# Mutating an antibody Fv against PurS

The target is phosphoribosylformylglycinamidine synthase subunit PurS from a Thermoplasmata archaeon.

Target sequence: MDPTQRTVRIEVRVSLKPGVMDAEAESVEKALGLLAISPTPVVQTARIYDLEFSGVTVEEARRLAQEAVDRLLANPVVHRVSVRADPG

Starting Fv, numbered sequentially along each chain: VH: EVQLVESGGGVVQPGRSLRLSCAASGFTFSDYAMHWVRQAPGKGPEWVAVIDISGRRRHSADSVKGRFTISRDNSFNTLYLQMNSLGPEDTAVYYCARDLDLGTTSSNALIFDFWGQGTLVTVSS VL: QSVLTQPPSVSGAPGQRVTISCTGSSSNIGAGDSVHWYQQLPGRAPKLLIFDNNKRPSGVPDRFSGSKSGTSASLAITGLQTEDEAYYYCQSFDSDLDDEVFGGGTKVTVL

Here is the predicted structure of the unmutated complex.
């Protein structure tokens, strides 16, 4: 019980759209093959931003996270973004 | 002219397998991510699976995960759906759909700009 | 139950305006995801009608229009014609499900 530590956590996951080549994944797969990791896995890449908000509702935190995505964290031409609140 | 022609549908008993094919023409198939979308009688469409341009990266709906596998052969311009352990809930018209992803902005929602005419799968006992 | 909610039917006389609502939530339309609309004529595959909320593909008449506000979207058909009798589906993306999501469909009947 600590009413002064109310936080809302939002996970922002940024990945590539399926129509965009994932060059980092291709490079990682090639490198794993050269290291003789066999069978070589199929790789996908993503970036996770864990955002922690204080003093806002879950709905407000989602909205602020979406604004951050729109203005900074992703390029909507190539990225696909999920914005999820942690279960509270 | 873009064409997508599905085949391989039919009537099968529960627990059986079926493989669907989608022949693509009129566009550079390997430049587009491709999807399967199904529509049960009297219901709205349900997204089933996507495969990326390389054919290596795939994602499917939870309702079919582990049972259905999407694949593609870019040299033969063909998309596939392997459907295992079929149940009555899988009865639907299955469409292949082209992903109009290039040049879209501002949204996660993918755009399905061309659909085939579909192939009917009926799972009945 | 469909993630996006549409009325099951709407009707209008030729020349009238009808609208179709598509109600979502904070994890889809309310998160800023675009809404796309598909027209499905009887016995046919869906056809892209409106994309990115309000854009028309080539060949779609300007009597079809779309809008989005808050957690909802709307498709409007003005100058209703008999060939507009069809099912109409909205579609978006849901970040909690990590899936493309569709509405249950609205049948437009031309009286």
């Amino acid at each position: 019980m600590d009413p002064t530590q109310r936080t809302v956590r939002i996970e922002v996951r940024v990945s590539l759209k399926p129509g965009v080549m994932d060059a980092e994944a291709e490079s990682v797969e090639k490198a794993l093959g050269l290291l003789a990791i066999s069978p070589t896995p199929v790789v996908q890449t993503a970036r996770i931003y864990d955002l922690e908000f204080s003093g806002v509702t879950v709905e407000e935190a989602r909205r602020l996270a979406q604004e951050a995505v729109d203005r900074l964290l992703a390029n909507p031409v190539v990225h696909r973004v999920s914005v999820r609140a942690d279960p509270g | 002219e873009v064409q997508l022609v599905e085949s391989g549908g039919g009537v099968v008993q529960p627990g059986r397998s079926l493989r669907l094919s989608c022949a693509a023409s009129g566009f550079t198939f390997s430049d587009y991510a491709m999807h399967w979308v199904r529509q049960a009688p009297g219901k709205g469409p349900e997204w089933v699976a996507v495969i990326d341009i390389s054919g290596r990266r795939r994602h499917s709906a939870d309702s079919v995960k582990g049972r259905f596998t999407i694949s593609r052969d870019n040299s033969f311009n063909t998309l596939y759906l392997q459907m295992n352990s079929l149940g009555p809930e899988d009865t639907a018209v299955y469409y292949c759909a082209r992903d109009l992803d290039l040049g879209t902005t501002s949204s996660n929602a993918l755009i399905f700009d061309f659909w085939g005419q579909g192939t009917l799968v009926t799972v009945s006992s | 139950q469909s993630v996006l909610t549409q009325p099951p039917s709407v009707s209008g006389a030729p020349g009238q305006r009808v609208t179709i609502s598509c109600t979502g939530s904070s994890s889809n339309i309310g998160a800023g995801d675009s809404v796309h609309w598909y027209q499905q004529l009887p016995g046919r595959a869906p056809k892209l009608l409106i994309f990115d909320n309000n854009k028309r593909p080539s060949g779609v008449p300007d009597r079809f229009s779309g809008s989005k506000s808050g957690t909802s979207a709307s498709l409007a058909i003005t100058g209703l014609q008999t060939e507009d009798e069809a099912y109409y589906y909205c579609q978006s993306f849901d970040s909690d499900l990590d899936d493309e999501v569709f509405g249950g469909g609205t049948k437009v009947t031309v009286l």

All structures and binding effects described here are predicted by computation, and none has been measured.

## 1. Heavy-chain S54R

Heavy-chain S54R is predicted to be tolerated, ranking level with the start. Serine grazes target E26, whereas arginine forms a salt bridge with it and lies against target M21. Heavy-chain R57, however, trades its salt bridges to target E26 and E29 for hydrogen bonds to the target backbone, which may cancel the gain. The starting Fv remains the working design.

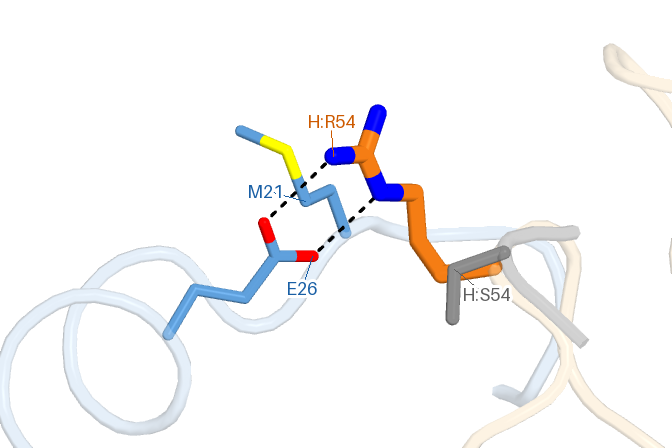
Heavy-chain S54R, with the old side chain gray, the new one orange, and target M21 and E26 blue. These views use one predicted model apiece and draw its polar contacts as dashes; only those that persist from model to model count as bonds in the text.

## 2. Heavy-chain L110G

Heavy-chain L110G ranks worse and is dropped. Leucine rests against target P18 and R80, while the glycine candidate cannot be placed reliably. Removing the side chain probably takes away hydrophobic packing between those residues.

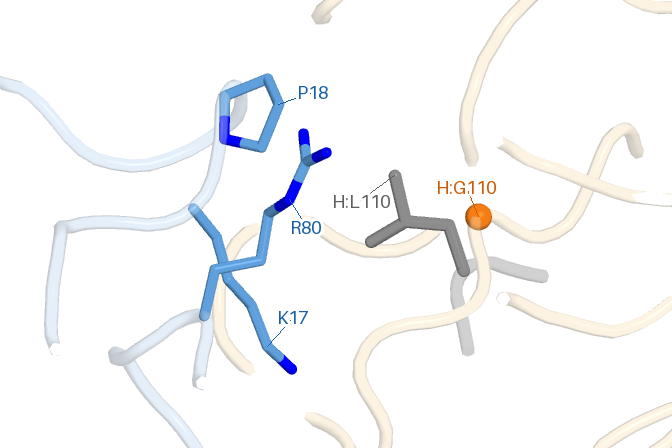
Heavy-chain L110G with target K17, P18 and R80.

## 3. Heavy-chain T105S

Heavy-chain T105S ranks better and enters the working design. Threonine only brushes target P76 and V77. With serine, the backbone hydrogen-bonds to target K17 and neighbouring heavy-chain S106 settles against target P76, although heavy-chain N108 loses its packing with target V81. Shedding the methyl group may let CDR-H3 sit closer.

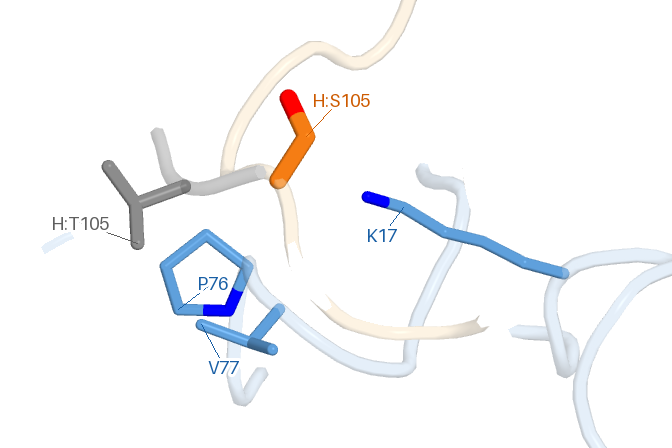
Heavy-chain T105S with target K17, P76 and V77.

## 4. Light-chain S95Q

Light-chain S95Q is predicted to be severely damaging and is not kept. Serine fits against target V83 and hydrogen-bonds to its backbone, while its own backbone bonds to target S82. The glutamine candidate has no dependable pose, suggesting that the longer side chain suits this close approach poorly.

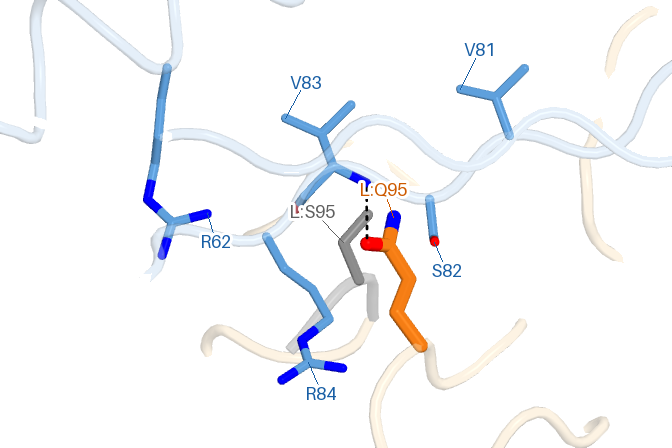
Light-chain S95Q with target R62 and V81 through R84.

## 5. Heavy-chain L102N

Heavy-chain L102N is predicted to be advantageous and is carried forward. Leucine skims target G19 and V20, and asparagine makes no consistent target contact in this candidate. The contacts do not explain the gain.

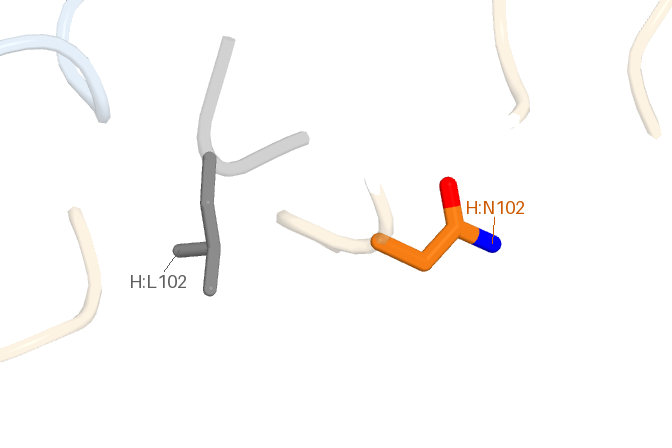
Heavy-chain L102N, with the old binder laid onto the new pose and no target residue near enough to draw.

## 6. Heavy-chain S54R and D101N

Together, heavy-chain S54R and D101N rank better, and both join the working design. Arginine again adds packing with target M21 and a salt bridge to target E26. Heavy-chain D101 lightly touches target G19, and asparagine stays similarly marginal near target K17 and G19. Heavy-chain R57 gains contact with target D22 but loses its salt bridge to target E29. S54R alone is neutral on the starting Fv, but the background has changed, so neither mutation can take sole credit.

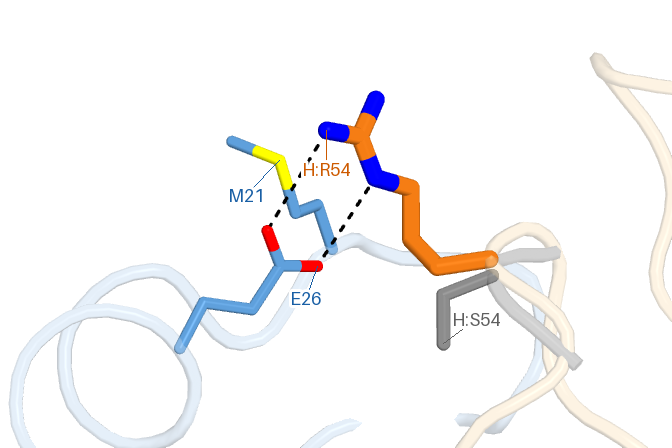
Heavy-chain S54R with target M21 and E26.

## 7. Heavy-chain L110Y

The heavy-chain L110Y candidate ranks worse, so leucine stays. Tyrosine preserves the packing with target P18 and R80 and adds a hydrogen bond to the latter. Other bonds appear too, but heavy-chain R54 loses target M21 and light-chain S95 loses target S82. The bulkier ring may shift the interface at a cost the new bonds do not repay.

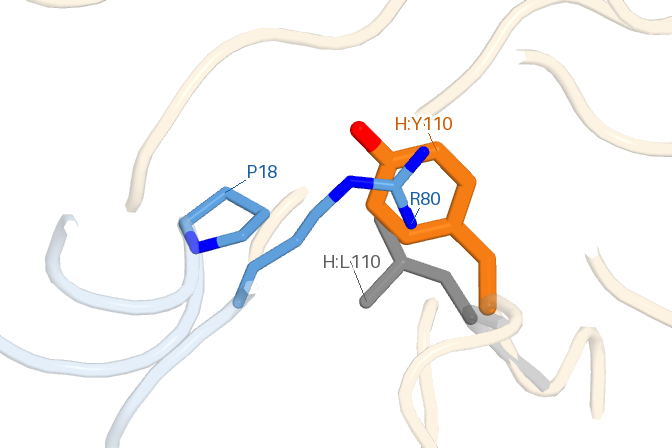
Heavy-chain L110Y with target P18 and R80.

## 8. Heavy-chain I53H and N101E

Heavy-chain I53H with N101E ranks far worse, and both are discarded. Isoleucine covers target G19 and M21 and shares a backbone-to-backbone hydrogen bond with target P18; histidine retains only the M21 contact. Glutamate loses asparagine's faint contacts with target K17 and G19. A looser hold on this target loop is a plausible cause, though the mutations cannot be separated.

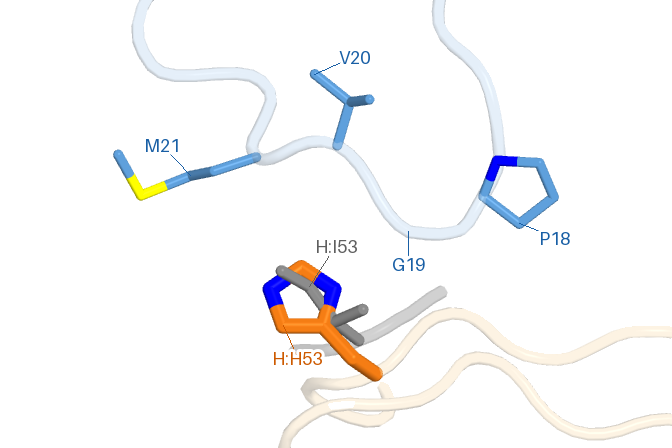
Heavy-chain I53H with target P18, G19, V20 and M21.

## 9. Light-chain S95Q

On the current working design, light-chain S95Q ranks far worse and is rejected. Serine's hydrogen bonds and packing with target S82 and V83 give way to glancing contacts along that strand. Heavy-chain N102, S105 and S106 also lose target G19, K17 and P76, respectively, so the disturbance appears to reach across both chains.

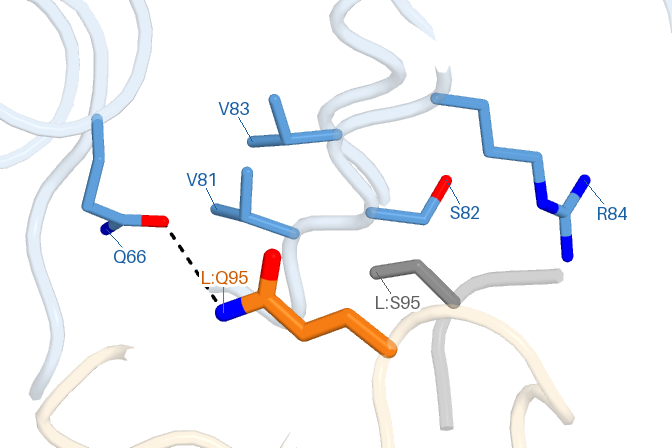
Light-chain S95Q with target Q66 and V81 through R84.

## 10. Heavy-chain I53L

Heavy-chain I53L leaves the ranking essentially unchanged. Leucine keeps the backbone bond to target P18 and the packing with target G19 and M21, and adds target V20. A similarly sized aliphatic side chain seems to do the same job. The working design retains isoleucine.

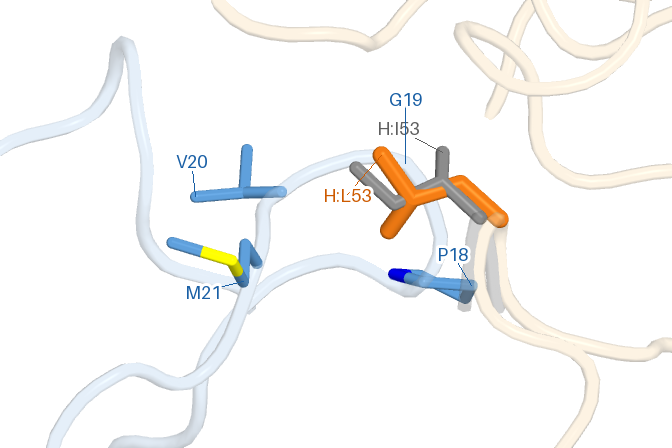
Heavy-chain I53L with target P18, G19, V20 and M21.

## 11. Heavy-chain R58K and light-chain S95Q

Pairing heavy-chain R58K with light-chain S95Q is predicted to be damaging, and neither is kept. Heavy-chain position 58 has no stable target contact as arginine or lysine. Glutamine forfeits serine's bonds to target S82 and V83, and its results alone make it the likelier cause.

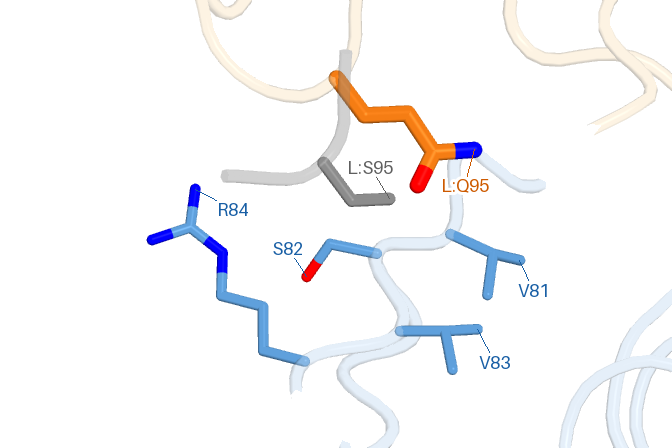
Light-chain S95Q with target V81 through R84.

## 12. Heavy-chain N108V

Heavy-chain N108V ranks far worse and is set aside. Asparagine hydrogen-bonds to the backbone of target V81, and its own backbone bonds to target R80. No reliable pose emerges with valine, perhaps because its branched, nonpolar side chain cannot replace the amide's hydrogen bond.

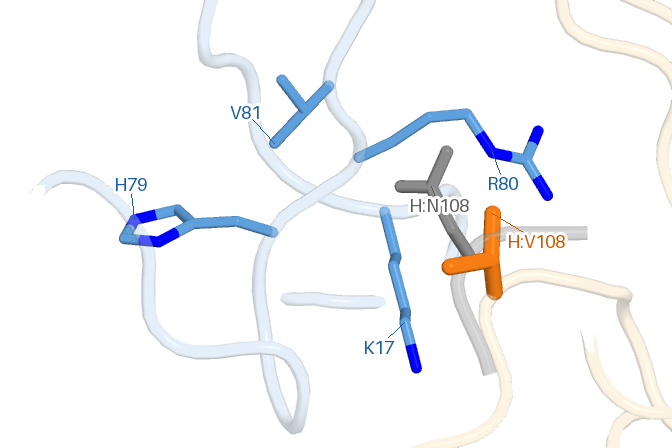
Heavy-chain N108V with target K17, H79, R80 and V81.

## 13. Heavy-chain D99V

Heavy-chain D99V is predicted to be highly damaging, so aspartate remains. It hardly meets target P18, yet the valine candidate's placement is uncertain. So slight a contact does not explain the loss; aspartate may instead support the shape of CDR-H3.

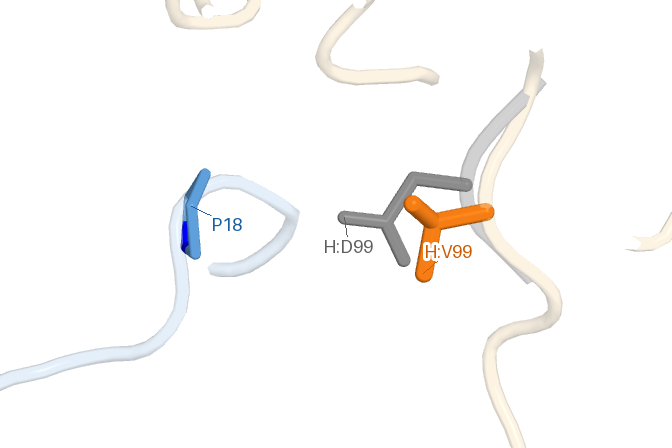
Heavy-chain D99V, laid onto the earlier design's pose, with target P18.

## 14. Heavy-chain S106G and light-chain A31V

Heavy-chain S106G with light-chain A31V is predicted to be tolerated, with no clear change in rank. Glycine reduces serine's packing with target P76 to a light touch. Valine sits against target R62 and V83, where alanine only skirts target R62 and Q66. Light-chain S95 also loses its backbone bond to target S82. Gains and losses may balance, and neither mutation is adopted.

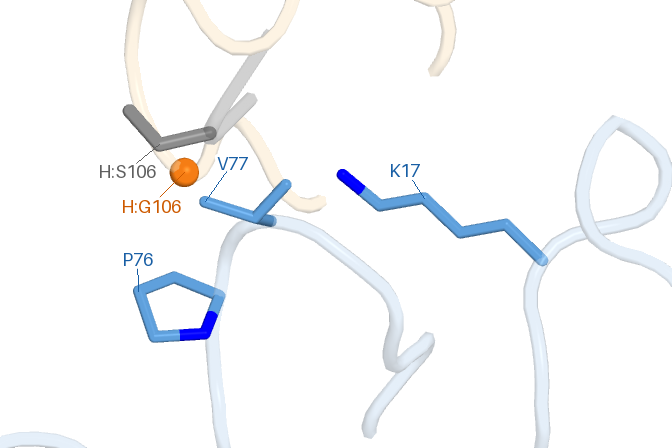
Heavy-chain S106G with target K17, P76 and V77.

## 15. Heavy-chain G103N

With heavy-chain G103N, the candidate ranks far worse and is dropped. Glycine grazes target V20 and V77, and asparagine only the latter. Despite a new salt bridge from light-chain D98 to target R13, heavy-chain S105 loses its bond to target K17, and light-chain S95 loses contacts with target S82 and V83. Glycine may permit a loop shape that positions these residues.

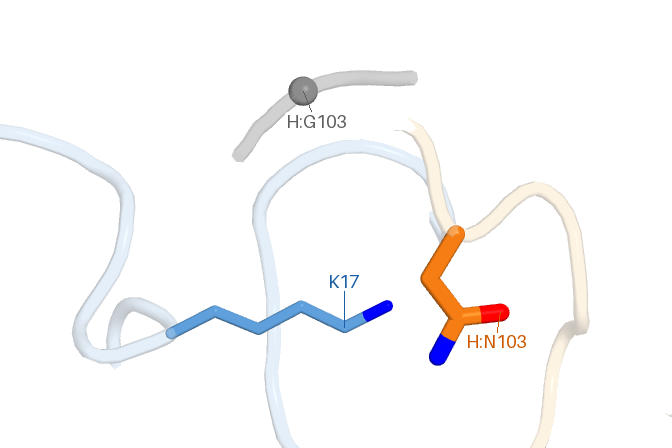
Heavy-chain G103N with target K17, the old binder laid onto the new pose.

## 16. Heavy-chain I53L and light-chain S95Q

Combining heavy-chain I53L and light-chain S95Q ranks worse, leaving the working design unchanged. Leucine meets target G19 and V20 but lacks isoleucine's contacts with target P18 and M21. Glutamine hydrogen-bonds to target V83 and R84 but gives up serine's close packing and its bond to target S82. Since I53L alone is tolerated, S95Q probably drives the decline.

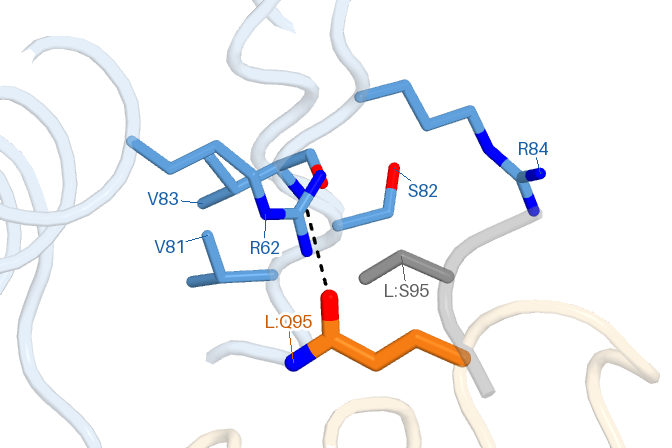
Light-chain S95Q with target R62 and V81 through R84.

## 17. Heavy-chain I53A

Heavy-chain I53A ranks far worse and is not retained. Alanine scarcely reaches target P18, losing both the backbone bond there and the packing with target G19 and M21. Set beside the leucine result, this suggests that aliphatic bulk helps hold the two backbones together.

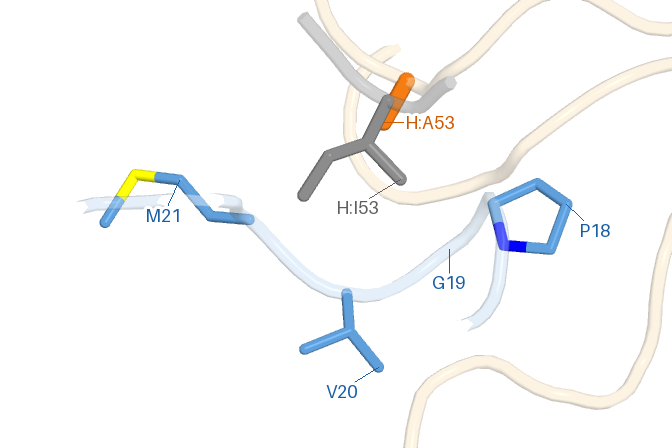
Heavy-chain I53A with target P18, G19, V20 and M21.

## The final design and what PurS favors

Candidate 6 is the best overall, carrying heavy-chain S54R, D101N, L102N and T105S. It ranks far better than the start, and its interface is predicted with confidence.

Final sequence: VH: EVQLVESGGGVVQPGRSLRLSCAASGFTFSDYAMHWVRQAPGKGPEWVAVIDIRGRRRHSADSVKGRFTISRDNSFNTLYLQMNSLGPEDTAVYYCARDLNNGTSSSNALIFDFWGQGTLVTVSS VL: QSVLTQPPSVSGAPGQRVTISCTGSSSNIGAGDSVHWYQQLPGRAPKLLIFDNNKRPSGVPDRFSGSKSGTSASLAITGLQTEDEAYYYCQSFDSDLDDEVFGGGTKVTVL

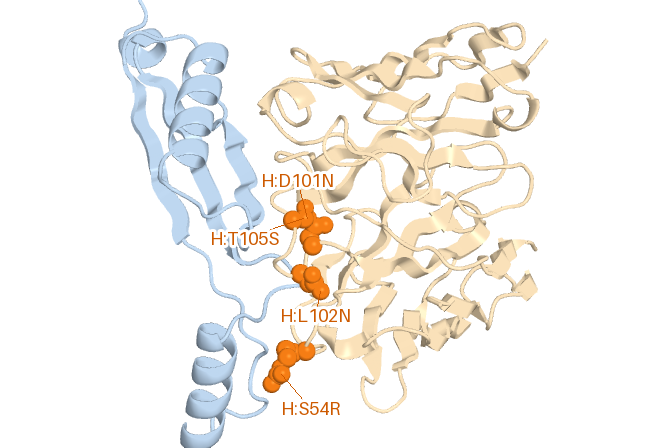
The final complex, with the target pale blue, the binder pale orange and side chains that differ from the start as orange spheres.

Around the target's K17–M21 loop, the predictions favor medium-sized aliphatic side chains: isoleucine or leucine at heavy-chain 53, and leucine at heavy-chain 110, where glycine and tyrosine both fare worse. Along the target's R80–V83 strand, they favor compact polar residues that hydrogen-bond to the backbone, namely heavy-chain N108 and light-chain S95.

Complementary charges accompany these contacts in the model. Heavy-chain R54 and R56 pair with target E26 and E29, and light-chain E100 with target R80, although adding a salt bridge does not always improve the ranking.

Within heavy-chain CDR-H3, the predictions prefer asparagine at 102 and serine at 105, and favor keeping D99 and G103 despite their sparse contacts. They weigh most heavily against replacing those two with valine and asparagine, respectively, shrinking heavy-chain I53 to alanine, putting valine at heavy-chain 108, or lengthening light-chain S95 to glutamine.